Sequence edits to a nanobody directed at an ATP-cone domain-containing protein

The target was an ATP-cone domain-containing protein from Lactobacillaceae.

Target sequence, possibly a single domain: MDLAKSITDAKLRVIKNDGTLIEFHPDQLRAALSEFTNNPDVIKRSEVLILTQLLSYSEIKQFDLKCIVYRTLRQLRYSKVANQYYRKKLAHEL

Starting nanobody (VHH), numbered sequentially along the chain: QVQLVESGGGLVQAGGSLRLSCAASGSISSFEAMGWYRQAPGKQREVVATSVLRSITNYADSVKGRFTISRDNDKNTVDLQMNNLKPEDTADYYCRALRFDRNGNLYDYWGQGTQVTVSS

All structures and outcomes were computed rather than measured, with the effect of each edit inferred from how a structure prediction scored the interface.

1. L53Y, in CDR2, greatly decreased predicted affinity relative to the starting nanobody, which remained the parent sequence. The leucine had rested against target L49, Q75 and L76, whereas the tyrosine variant could not be placed reliably. This largely nonpolar helical patch may have had too little room for an aromatic ring.

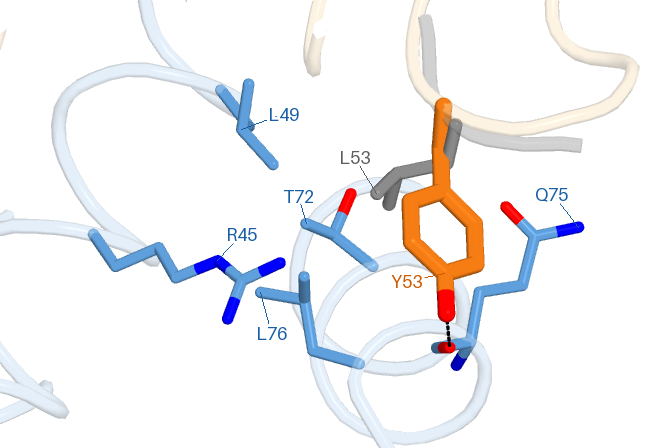
L53Y beside target R45, L49, T72, Q75 and L76, with the old side chain gray, the new one orange and target residues blue. Here and below, any dashes link polar atoms that lie close in one sampled model; the text goes by what most predictions agree on, which may be fewer bonds.

2. V52P/L98H was far inferior by the score and gave no dependable binding geometry. In the parent sequence, V52 of CDR2 lay against target L49, T52 and Q53, while L98 of CDR3 only grazed target L3, V48 and T52. Proline may have distorted CDR2, or histidine may have been too polar for its surroundings; the two effects could not be separated.

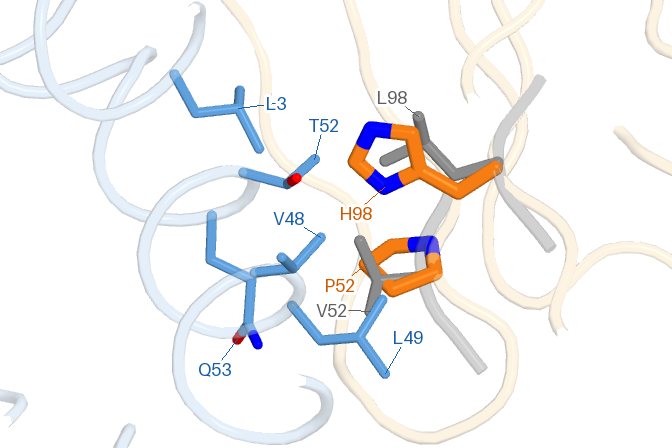
V52P/L98H with target L3, V48, L49, T52 and Q53.

3. With V52I/F100Y, predicted affinity increased, and this candidate became the parent sequence. Isoleucine kept the valine's contacts with target L49, T52 and Q53. In CDR3, F100 had met target R45 and V48; Y100 instead lay against K44 and R45 and hydrogen-bonded to the K44 backbone, as its added hydroxyl would allow. Binder S55 also gained a hydrogen bond to target Q75, while binder E32 lost its packing against target L49. This comparison alone could credit neither edit.

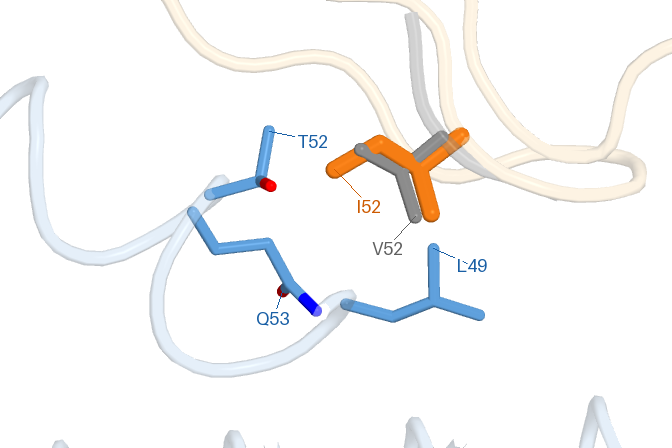
V52I with target L49, T52 and Q53.

4. I52Y/N58G was predicted to be very harmful, and no reliable complex emerged. Binder I52 had contacted target L49, T52 and Q53, and N58, also in CDR2, had leaned on the same Q53. Crowding by the tyrosine, loss of the asparagine side chain, or both could have unseated the loop.

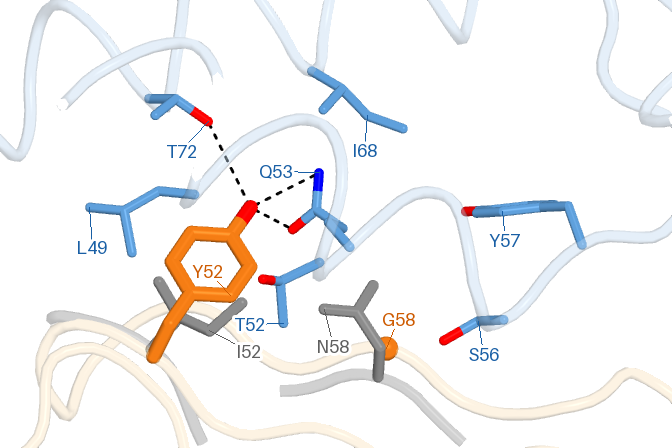
I52Y/N58G with target residues including L49, T52, Q53, S56 and Y57.

5. The reversion I52V was superior by the score and was carried forward. Valine touched the same target residues, L49, T52 and Q53, but the surroundings shifted: binder E32, V47 and L53 gained packing against target L49, S56 and T72, respectively, and binder S55 lost its bond to target Q75. The smaller side chain perhaps let the surfaces settle together. Because the new parent sequence differed from the start only by F100Y, that edit was predicted to be helpful by itself.

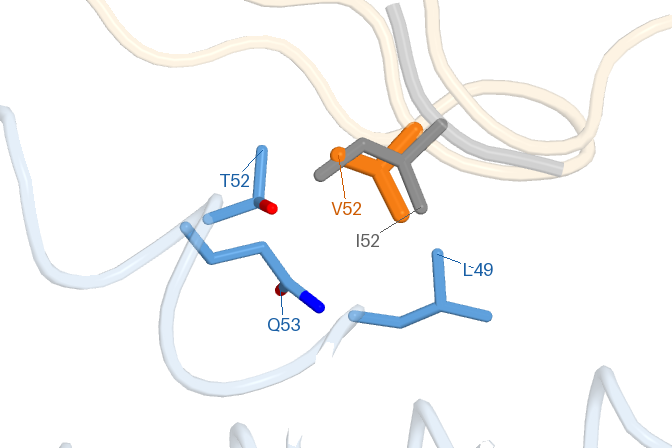
I52V with target L49, T52 and Q53.

6. V52Y/L106F sharply decreased predicted affinity and left the binding arrangement uncertain. Both edits enlarged aliphatic residues that faced a target helix, V52 at target L49, T52 and Q53, and L106 of CDR3 at target V48. Together with candidate 4, this suggested limited room at binder position 52, although tyrosine was never tested there alone.

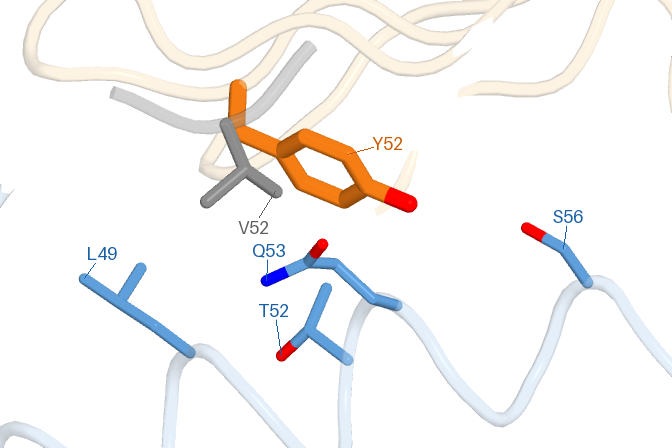
V52Y with target L49, T52, Q53 and S56.

7. L53W scored far below the parent sequence. Leucine had fitted among target L49, T72, Q75 and L76, but no trustworthy placement was found with tryptophan. Since tryptophan is also hydrophobic, the site probably demanded a particular size and shape as well as nonpolar character.

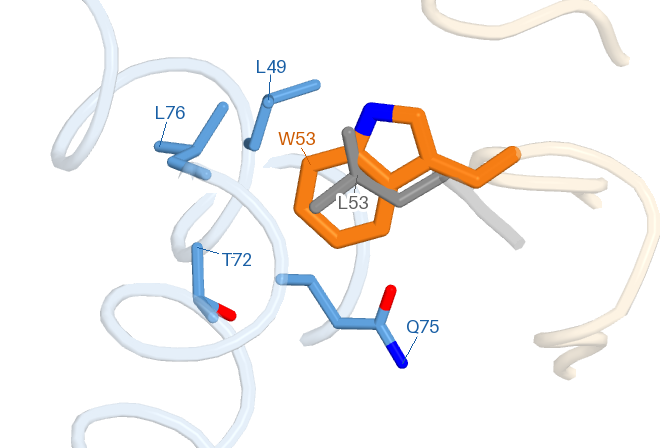
L53W with target L49, T72, Q75 and L76.

8. A large decrease in predicted affinity followed L53I/Y59I. Isoleucine retained all of the leucine's partners, and CDR2 position 59 only brushed target S56 before and after. However, binder R54 lost its backbone hydrogen bond to target Q75, and framework V47 no longer rested on target S56. Branching close to the backbone at position 53 may have displaced the loop, though Y59I could also have been responsible.

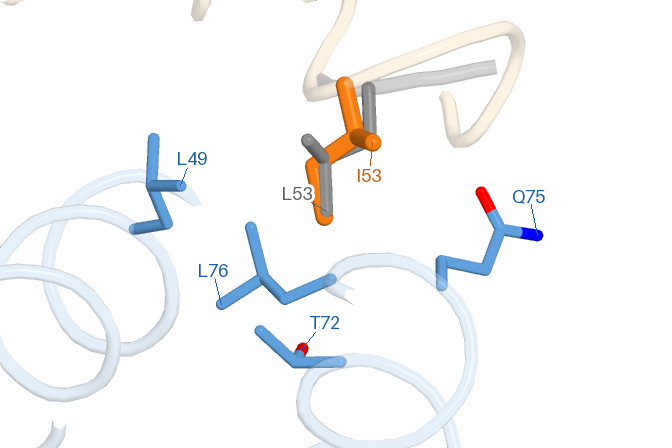
L53I with target L49, T72, Q75 and L76.

9. G104S, in CDR3, was predicted to be harmless but brought no clear gain, so the parent sequence was kept. Glycine had made only glancing contact with target D41 and K44, whereas serine packed against D41 and hydrogen-bonded to it. A hydroxyl suits an acidic neighbor, but binder L53 lost its contact with target T72, which may have offset the benefit.

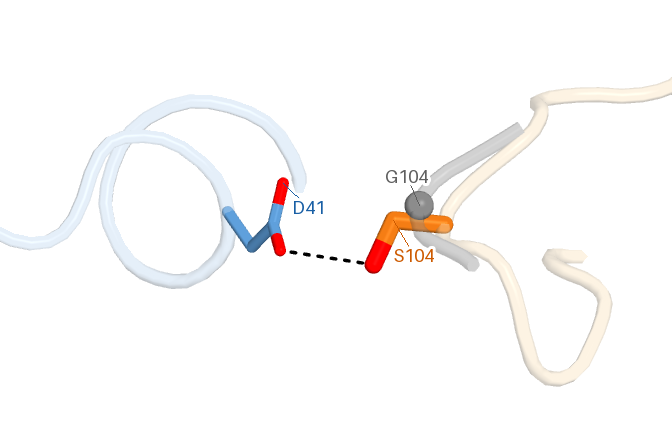
G104S with target D41.

10. L53Q/S55Y proved much inferior by the score, with no well-defined complex. Glutamine put a polar amide where leucine had met target L49, T72, Q75 and L76, plausibly weakening hydrophobic packing. Binder S55 had no consistent target contact, but a bulky tyrosine there could also have disturbed CDR2.

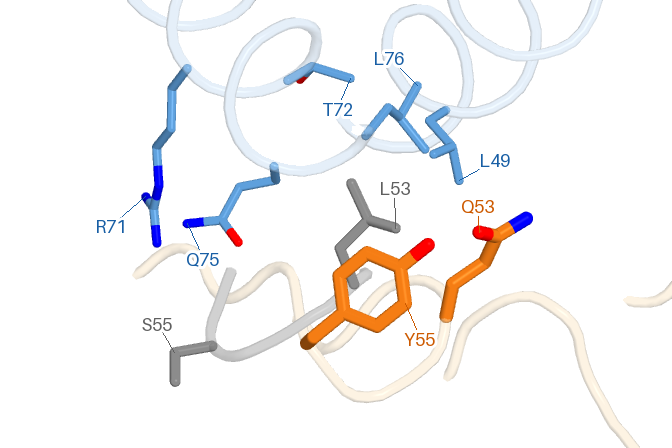
L53Q/S55Y with target L49, R71, T72, Q75 and L76.

11. For L53G/G104H, predicted affinity fell steeply, and the nanobody could not be positioned with confidence. The first edit removed the side chain that had bridged target L49 and L76, and the second added a ring near target D41 and K44. Lost packing and greater flexibility in CDR2 offered a likely explanation, without excluding an effect of histidine.

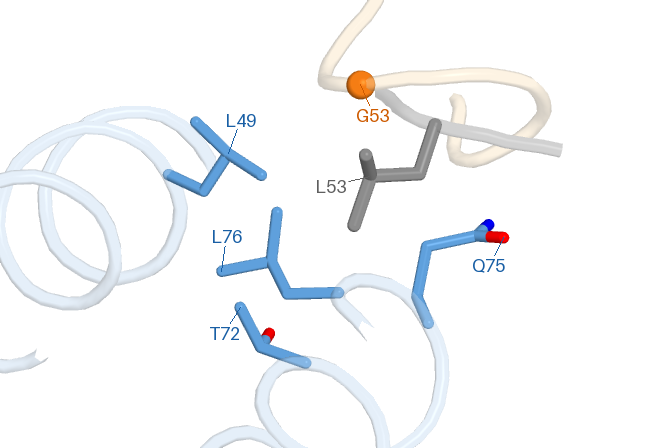
L53G with target L49, T72, Q75 and L76.

12. L98I/Y100D was predicted to be strongly harmful and yielded no reliable interface. Binder L98 had only skimmed target V48 and T52, but Y100 had lain against target K44 and R45 and bonded to the K44 backbone. Although aspartate might seem suited to these basic residues, the result suggested that a ring against their long aliphatic segments mattered more than opposite charge. The contribution of L98I was unresolved.

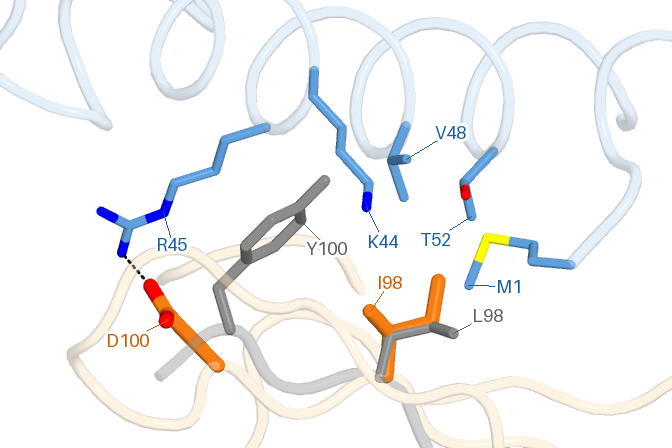
L98I/Y100D with target M1, K44, R45, V48 and T52.

13. I56S/R96V was markedly inferior by the score. In CDR2, serine exchanged the isoleucine's packing against target Q53, R71 and Q75 for a hydrogen bond to R71. In CDR3, valine lost the arginine's bond to the backbone of target M1. Binder L98 gained contact with target T52, but framework Y37 came away from target L55, and binder R54 lost its backbone bond to target Q75. The new contacts apparently could not compensate for these losses.

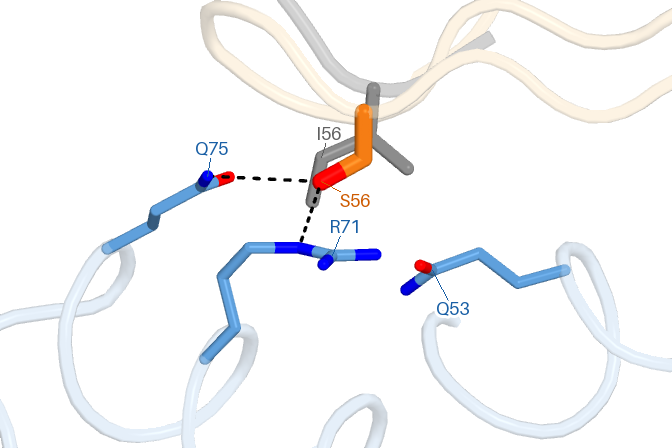
I56S with target Q53, R71 and Q75.

14. Y59N/Y100F decreased predicted affinity. Phenylalanine gave up the hydrogen bond to the target K44 backbone and lay against target R45 and V48, as it had at the start. Binder position 59 stayed at the margin of target S56, while framework V47 lost its packing there. The missing hydroxyl was a plausible cause, in keeping with candidate 5, although Y59N may have contributed.

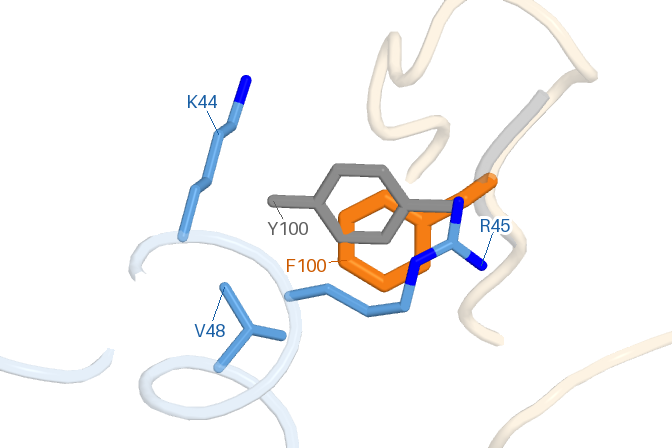
Y100F with target K44, R45 and V48.

15. L53W/I56V caused a large drop in predicted affinity, and no dependable complex was obtained. Valine shortened the side chain that had reached target Q53, R71 and Q75, while tryptophan again enlarged the one facing target L49 and L76. Because L53W alone had scored very poorly, this showed only that I56V did not rescue it.

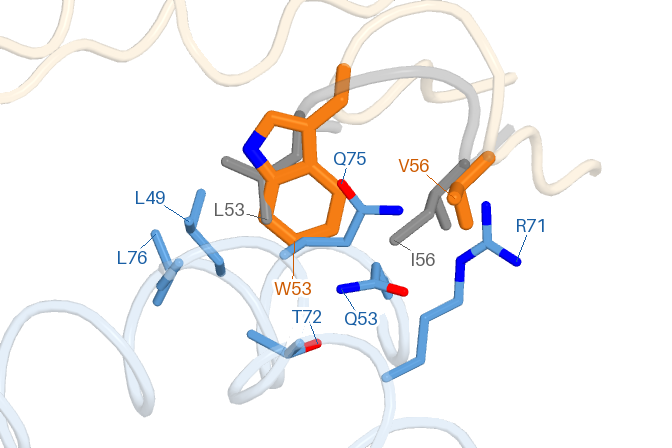
L53W/I56V with target L49, Q53, R71, T72, Q75 and L76.

16. R54N/Y100A was far inferior by the score, and its placement was uncertain. Binder R54 had packed against target Q75 and bonded to it through the backbone, but also sat near the like-charged target R77. Any relief of that repulsion was apparently outweighed, perhaps by removal of the Y100 ring from target K44 and R45, or by loss of the arginine's own packing.

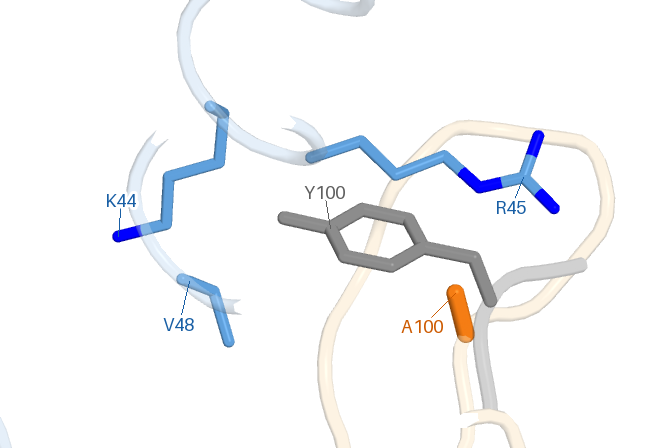
Y100A with target K44, R45 and V48.

17. N105D left predicted affinity essentially unchanged and was not retained. Neither asparagine nor aspartate at this CDR3 position made a persistent contact with the target, which probably explained why the added charge was tolerated.

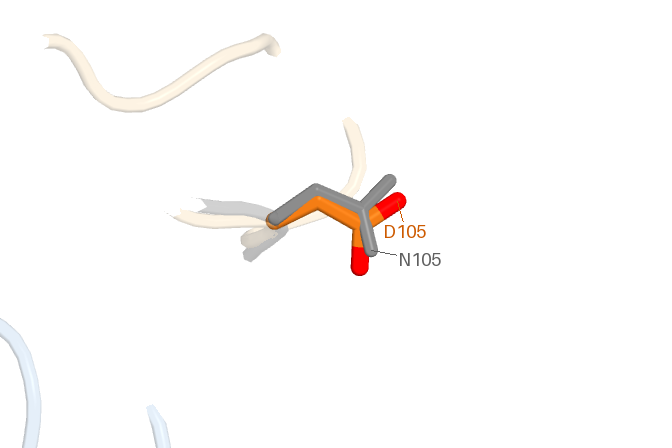
N105D in close-up, with no target residue near enough to be drawn.

18. G104F/L106V was predicted to be highly harmful. Phenylalanine made new contacts with target D41 and R45, but V106 touched target K44 in place of the leucine's partner, V48. Binder V47 and L53 also lost their packing against target S56 and T72, respectively. Redistributing bulk within CDR3 may therefore have shifted the wider interface.

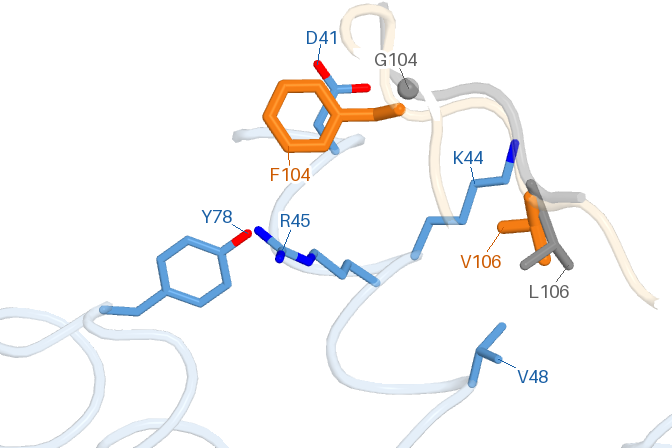
G104F/L106V with target D41, K44, R45, V48 and Y78.

19. Y100F/G104S increased predicted affinity and was adopted. F100 lost the tyrosine's hydrogen bond but lay against target V48 as well as K44 and R45. Where glycine had scarcely engaged the target, S104 hydrogen-bonded to target D41 and R45 and made a backbone hydrogen bond to K44. Binder D101 gained a backbone bond to target R45, and binder S55 a bond to target Q75, although binder V47, V52 and L53 lost packing against target S56, T52 and T72, respectively. Comparison with candidate 9 indicated that phenylalanine was preferred once serine was present, perhaps because serine took over the polar role of the tyrosine hydroxyl.

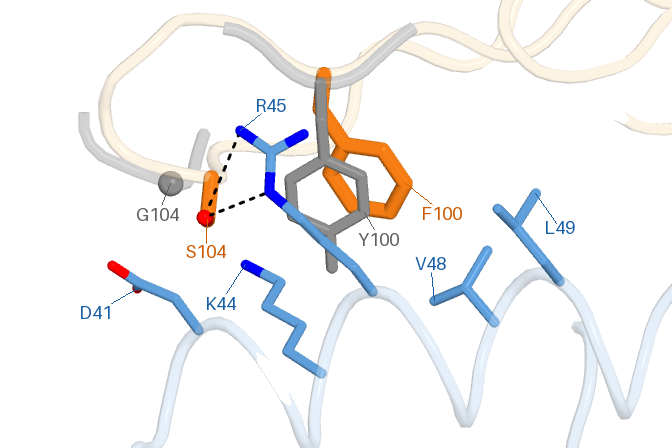
Y100F/G104S with target D41, K44, R45, V48 and L49.

Candidate 19 was the best design overall, far superior to the start by the score and with a confidently predicted interface. Positions 52 and 100 had returned to their original residues, leaving G104S as the only net edit. The same serine that was neutral alongside Y100 was thus predicted to be very helpful alongside F100.

Final sequence: QVQLVESGGGLVQAGGSLRLSCAASGSISSFEAMGWYRQAPGKQREVVATSVLRSITNYADSVKGRFTISRDNDKNTVDLQMNNLKPEDTADYYCRALRFDRNSNLYDYWGQGTQVTVSS

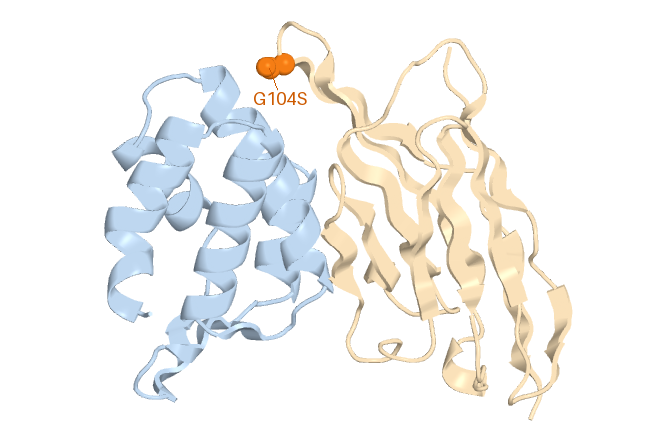
The whole final complex, with the target pale blue, the binder pale orange and the side chain that differs from the start as orange spheres.

Overall, the predictions favored a binder that met this target's helices with modestly sized aliphatic residues in CDR2: valine at 52 against target L49 and Q53, leucine at 53 against L49, Q75 and L76, and isoleucine at 56 against Q53, R71 and Q75. The backbone hydrogen bond from binder R54 to target Q75, and framework Y37 and V47 against target L55, persisted in every parent sequence. In CDR3, the predictions favored an aromatic ring at 100 against target K44 and R45, and leucine at 106 against target V48. They also favored a nearby hydroxyl, supplied best by S104 at target D41 and R45 in combination with F100, or otherwise by Y100.

The clearest thing to avoid was an aromatic residue at binder position 53. On the less direct evidence of paired edits, the predictions also disfavored glycine, glutamine or isoleucine at 53, proline or tyrosine at 52, serine at 56, loss of the ring at 100, and bulky residues at 104.